Interviewer: The target is a protein-tyrosine-phosphatase from Pacificimonas: MPPVRVLFVCLGNICRSPVAEAMFRARAAEADLDVHVESAGTQDYHVGEEPQPGSQKVATAAGLDMARKRARQIETEDFRRFTHIIALDEDNMDVLRQRAPEDSTATVQRLMFYSDRSEEHVLDPYGLDDDAFQTMFEQLESGITGLVADLKQAH

The starting design is a 69-residue minibinder: GRLRRELLKFLDKQYKNLNKINKEMLKKISKYAASKEDAKRLKRELQKVYYRAKHAILAAFDFVRENIP

Predicted structure:
Amino acid sequence: MPPVRVLFVCLGNICRSPVAEAMFRARAAEADLDVHVESAGTQDYHVGEEPQPGSQKVATAAGLDMARKRARQIETEDFRRFTHIIALDEDNMDVLRQRAPEDSTATVQRLMFYSDRSEEHVLDPYGLDDDAFQTMFEQLESGITGLVADLKQAH
Amino acid sequence: GRLRRELLKFLDKQYKNLNKINKEMLKKISKYAASKEDAKRLKRELQKVYYRAKHAILAAFDFVRENIP
């Protein structure tokens, strides 16, 4: 099996996808999956910034490590470097469809596709309070649990 | 300059306000929809509207960044 390399993509890489990255890394390790994981934004608005405080708060409460995470923008080479590129909402998915090169072999999918929850997209909590970041976290957890299970089955 | 800063500040506020509207509407749909299936359908339709509005705000950000020093 080729190695699994996962990229989580949201708008700015400061709220949702940094938490997704840290959570997936932890859950894949618990499941004995040998994976590589990163996260990126569709936009460059926040490049170089650390995750938003609300994201740091929910990650810390869950024991997840984001200490070194800094925002970056997705690059065309990511479609060649990663086996799975996971969008967190509809806008992210649209950008990925537009940017994917013709020779891309990466699986491009929404995270909530793997979830048992009815929501199709992860809530964008930017500008919102702690309960929105908690909702985001629960959505990420559900989707990532399903993604890890899917990757284990494809082993 | 000042124009760029004021327009970006205004657009940031609109983006935050859109997210607040979206979250509140999703909450009310969950609470008051006639059935679980109606709630799911209404939320899906609302998300289409939300992403159209979000795209408009992001396009305005791009306009300012590209055209206003």

How does it sit?

Designer: It lays two helices against the target. These structures and binding effects are computed rather than measured, so they may be mistaken.

On helix 1, D12, Y15, K16, N19, K20 and K23 follow the target's loop around Y126 and L128 to D131 and A132, with Y15 also reaching L11. On helix 2, R44 pairs with the target's E120, while Y51 and K54 face an acidic patch around its D89, E90 and D91. Farther along, the binder's L58 rests on L11, and its D62 and R65 meet Y45.

Interviewer: The first trial is Y15F/D38E/Y51R. Is it harmful or helpful?

Designer: Helpful, the prediction says, so this becomes the parent sequence. The binder's R51 gives up the tyrosine's packing on the target's D89 and H121 but forms salt bridges with D91 and D94, a natural match for an acidic surface. F15 still lies against the target's L11 and Y126, without the hydrogen bond to D124, and position 38 has no lasting contact either way.

The binder's K54 also trades its salt bridge with D124 for one with D91, and is no longer near the like-charged target residue R16. With three mutations at once, I can't credit any single one.

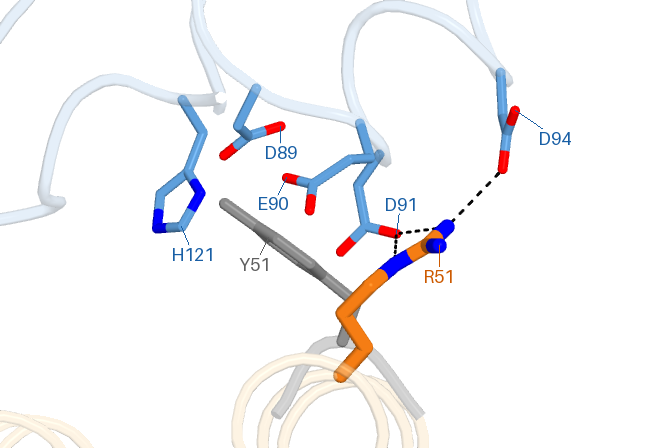
Y51R beside the target's D89, E90, D91, D94 and H121, with the old side chain gray, the new one orange and target residues blue. Here and below, any dashes link polar atoms that lie close in one sampled model; some don't hold up in repeat predictions, and the text doesn't count them.

Interviewer: What verdict would you give Q47W for binding the target?

Designer: Favourable; predicted binding goes up, and the mutation joins the parent sequence. The glutamine on helix 2 reaches only the target's H121, with a hydrogen bond. Tryptophan loses that bond but spreads across D89, E90, D91 and H121. Its broad ring probably buries enough surface to outweigh both that loss and the broken salt bridge between the binder's K54 and D89.

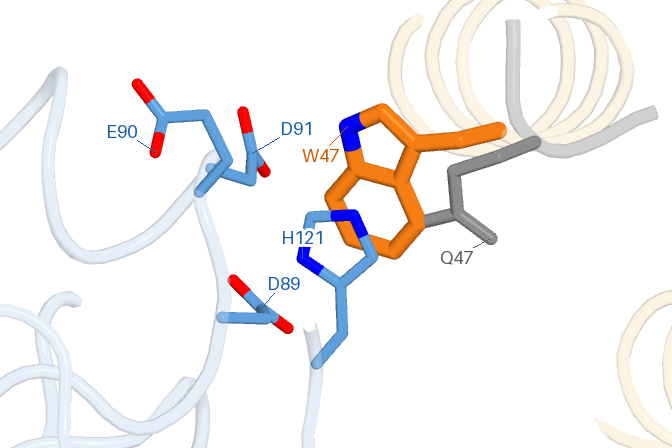
Q47W with the target's D89, E90, D91 and H121.

Interviewer: Does E45K help or hurt?

Designer: Neither, in the model, so E45 stays. This helix 2 position has no persistent contact with the target as glutamate or lysine, which likely explains why reversing its charge matters so little.

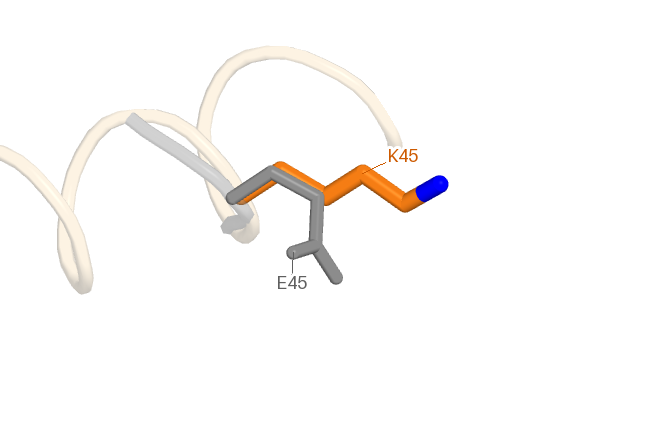
E45K, with no target residue near enough to draw.

Interviewer: I need a binder at least as good as the parent sequence. Does K23Y clear that bar?

Designer: Yes, it is predicted to surpass it, and we carry it forward. The lysine on helix 1 lies against the target's L128 and A132 and pairs with D131. Tyrosine covers those and adds L123 and T135, hydrogen-bonding to D131 and T135. An aromatic ring with a polar tip seems well suited to this hydrophobic patch with a polar rim. Meanwhile, the binder's K27 takes over the salt bridge to D131.

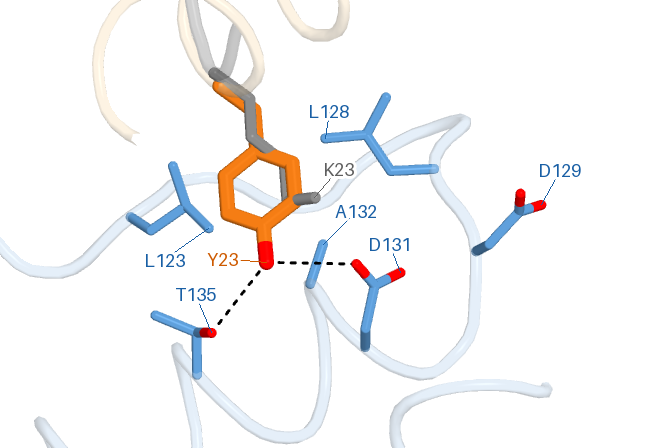
K23Y with the target's L123, L128, D129, D131, A132 and T135.

Interviewer: What's the effect of F15Y on binding?

Designer: Neutral, as computed, so F15 remains. Restoring the hydroxyl recovers the hydrogen bond to the target's D124, but the ring leaves L11 while staying on Y126. The changes may cancel. This also suggests that Y15F contributes little to the first trial's gain.

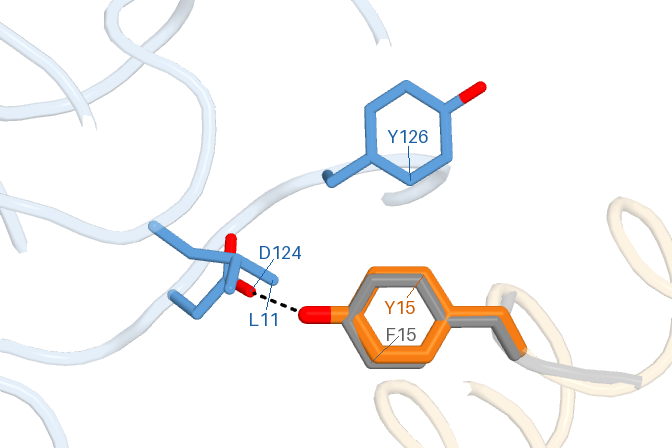
F15Y with the target's L11, D124 and Y126.

Interviewer: Is N22M/R51N/K54N harmful or helpful?

Designer: Harmful, going by the prediction, and we drop it. The short, neutral asparagines only graze the target, and the salt bridges from R51 to its D91 and D94, and from K54 to D91, disappear. The binder's N22 only brushes L123, and methionine there finds no regular partner.

Elsewhere, the binder's W47 shifts from E90 toward V122 and L123, and its F15 leaves L11. Retreating from the acidic patch is a plausible cause, though the mutations aren't separated.

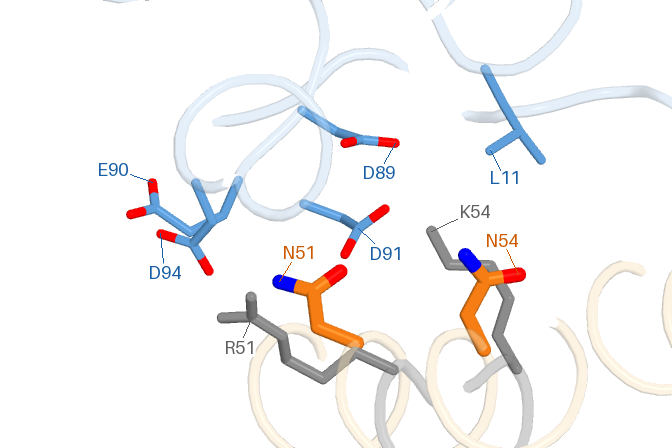
R51N and K54N with the target's L11, D89, E90, D91 and D94.

Interviewer: What's your verdict on D62R?

Designer: Neutral; modelled binding is flat, and we keep D62. The aspartate on helix 2 hydrogen-bonds to the target's Y45, whereas arginine hardly reaches it. The binder's L58 also loses touch with L11. Apparently that hydrogen bond is dispensable.

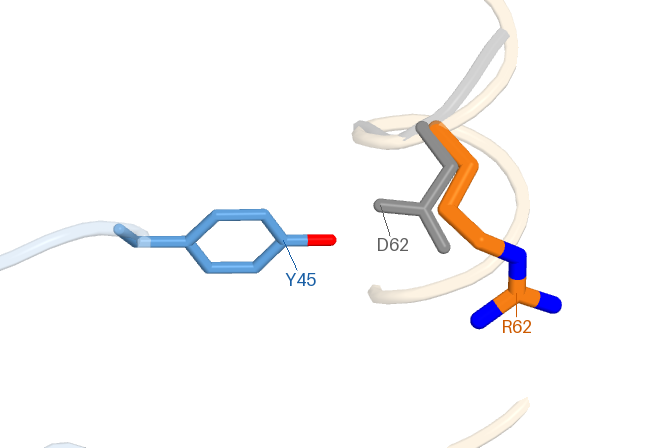
D62R with the target's Y45.

Interviewer: Does D12G/Y23F/R51G help or hurt?

Designer: It hurts predicted binding badly, so the parent sequence stands. G12 loses the aspartate's hydrogen bond and packing with the target's Y126. F23 retains the tyrosine's packing but cannot hydrogen-bond to D131 or T135. G51 loses the salt bridges to D91 and D94, and the binder's W47 slips off E90 and D91.

Glycine also tends to destabilize helices, and each helix receives one. Any of these changes could contribute, and new contacts from the binder's K43 to S118 and E119 don't make up for them.

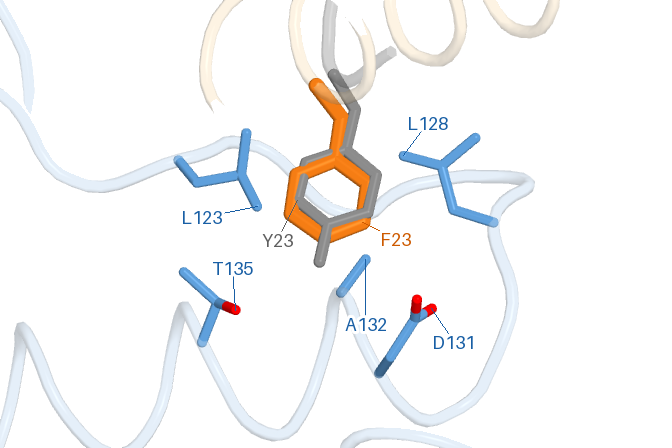
Y23F with the target's L123, L128, D131, A132 and T135.

Interviewer: Is K27N at least as good as the parent sequence?

Designer: Yes, it matches it in the prediction, though a tie doesn't replace the parent. Asparagine on helix 1 gives up the lysine's salt bridge to the target's D131, and the binder's Y23 stops packing on T135. The charge pair seems to add little, perhaps because water competes for it at the edge of the interface.

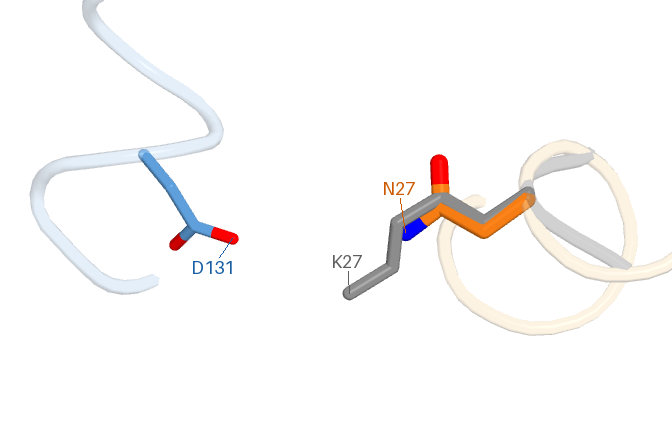
K27N with the target's D131.

Interviewer: What's the effect of L58P?

Designer: Negative, strongly so in the model, and it is discarded. Leucine nestles against the target's L11 and Y45, while proline merely skims Y45. The binder's D62 loses its hydrogen bond to Y45 too, although K43 picks up S118 and E119.

Since D62R sheds that bond and the L11 contact at no apparent cost, I suspect the backbone. Proline lacks the amide hydrogen a helix needs and may distort helix 2.

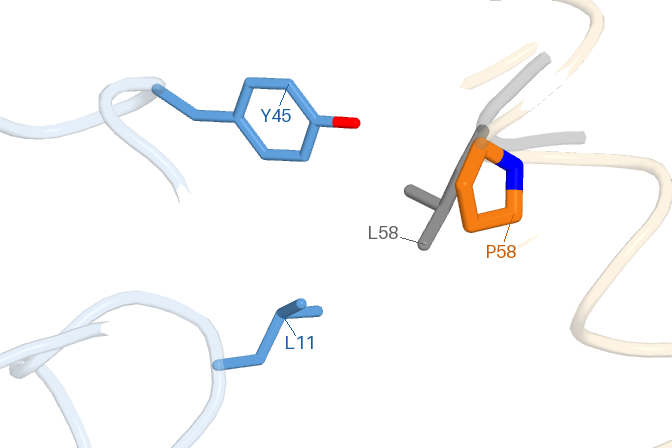
L58P with the target's L11 and Y45.

Interviewer: Would R65N be harmful or helpful?

Designer: Neither, by the computed result, so R65 stays. In the parent sequence, this arginine near the end of helix 2 pairs with the target's D44 and lies against Y45. Asparagine keeps only a faint touch on Y45. As with D62R, contacts at this end look optional.

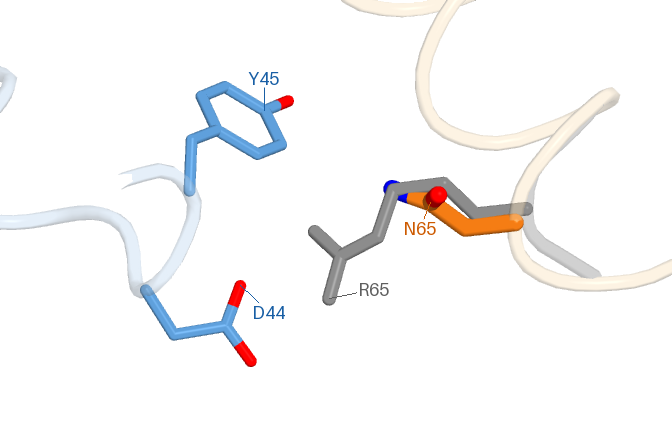
R65N with the target's D44 and Y45.

Interviewer: How would you judge R51F for binding the target?

Designer: Neutral; expected binding holds level, and we keep arginine. Phenylalanine gives up the salt bridges to the target's D91 and D94 but covers D89, E90, D91 and H121. The binder's W47 loses D89, E90 and D91, so the two rings seem to compete for one surface.

Positive charge therefore looks unnecessary at 51 if a large side chain supplies packing. That fits the poorer predictions with asparagine and glycine, although both come with other mutations.

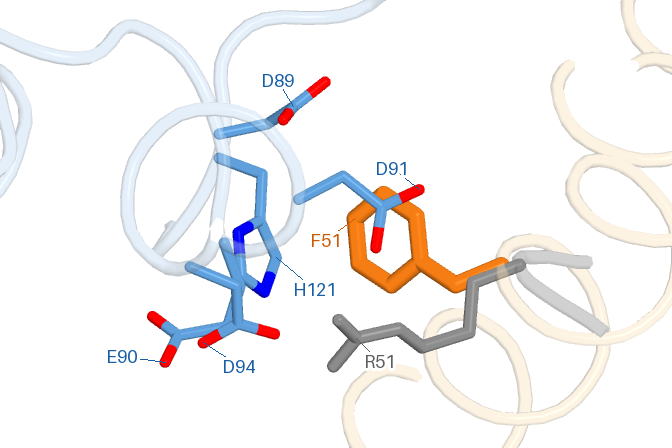
R51F with the target's D89, E90, D91, D94 and H121.

Interviewer: Does D12F/K16H/W47L help or hurt?

Designer: It hurts, by a wide predicted margin, and none of it is kept. F12 trades the hydrogen bond to the target's Y126 for packing across Y45, H46 and Y126. H16 leaves Y126 but stays on G127, hydrogen-bonding to its backbone. L47 holds only H121, abandoning D89, E90 and D91. The binder's R44 also loses its salt bridge to E120.

Given the predicted gain from Q47W, removing tryptophan is a reasonable suspect, but the helix 1 mutations may share the blame.

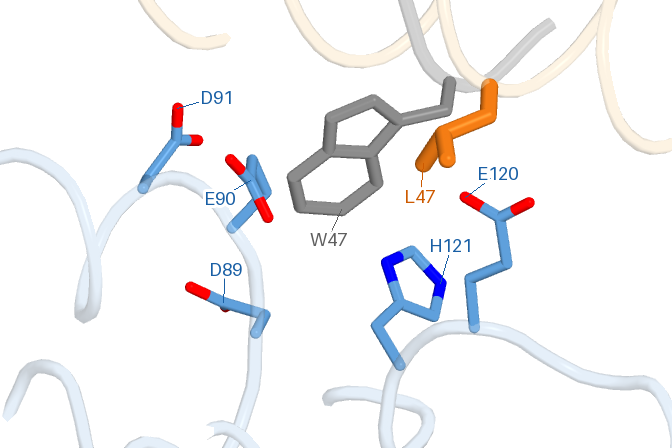
W47L with the target's D89, E90, D91, E120 and H121.

Interviewer: Does R44K reach the bar set by the parent sequence?

Designer: Yes, it is predicted to match it, so the parent is unchanged. Lysine on helix 2 lies against the target's E120 and forms a salt bridge, just as arginine does. Either long, positive side chain seems to serve.

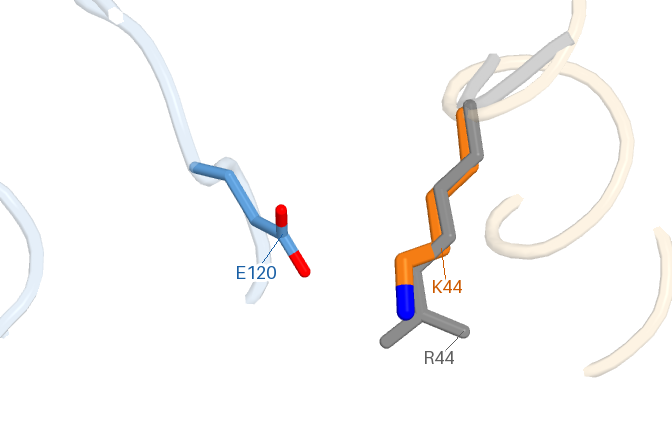
R44K with the target's E120.

Interviewer: A verdict on the effect of L58M?

Designer: Neutral, as modelled, and L58 stays. Methionine keeps the contact with the target's L11 and exchanges Y45 for Q43. It is hydrophobic and comfortable in a helix, which supports the idea that proline's problem is its backbone.

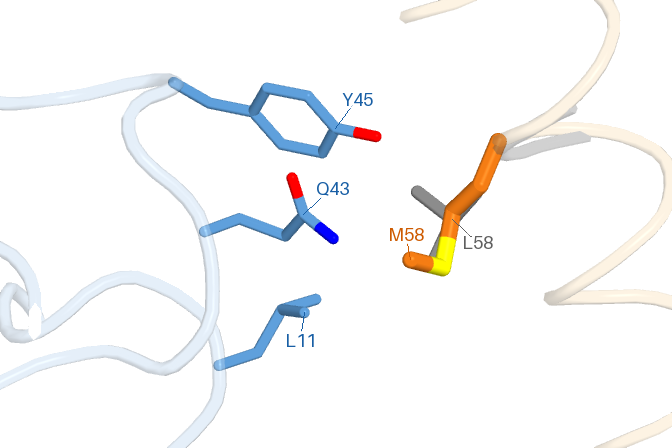
L58M with the target's L11, Q43 and Y45.

Interviewer: Is F61R harmful or helpful?

Designer: Neither, the model suggests, so we retain F61. Both side chains lie against the target's Y45 from helix 2. Arginine's long stem and flat charged group can rest on an aromatic ring, which may let it stand in for phenylalanine.

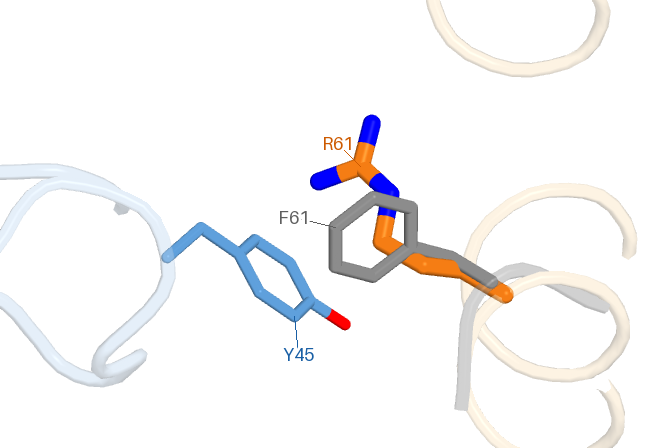
F61R with the target's Y45.

Interviewer: Which design comes out best overall?

Designer: The one carrying Y15F/K23Y/D38E/Q47W/Y51R. It is predicted to bind far better than the start, and its interface is modelled with confidence.

Its sequence is: GRLRRELLKFLDKQFKNLNKINYEMLKKISKYAASKEEAKRLKRELWKVYRRAKHAILAAFDFVRENIP

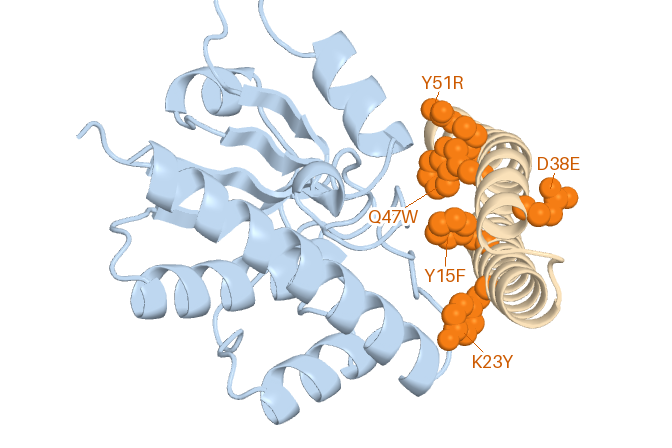
The whole final complex, with the target pale blue, the binder pale orange and side chains that differ from the start as orange spheres.

Interviewer: What does this target want from a binder?

Designer: The predictions most clearly favour large aromatics at two binder positions: tyrosine at 23, covering the target's L123 and L128 and hydrogen-bonding to D131 and T135, and tryptophan at 47, spanning D89 through D91 and H121.

They also favour a large side chain at 51, either arginine or phenylalanine, and a helix-friendly hydrophobic one at 58. Either phenylalanine or tyrosine works at 15, against the target's Y126. The binder's D12, K16 and K54 are prudent to keep, though each is changed only alongside other mutations. Position 44 accepts either arginine or lysine, and 27, 45, 61, 62 and 65 tolerate the substitutions tried.

The predictions argue against proline at 58 and, less directly, against glycines in the contacting helices or smaller side chains at 47, 51 and 54, facing the target's acidic patch.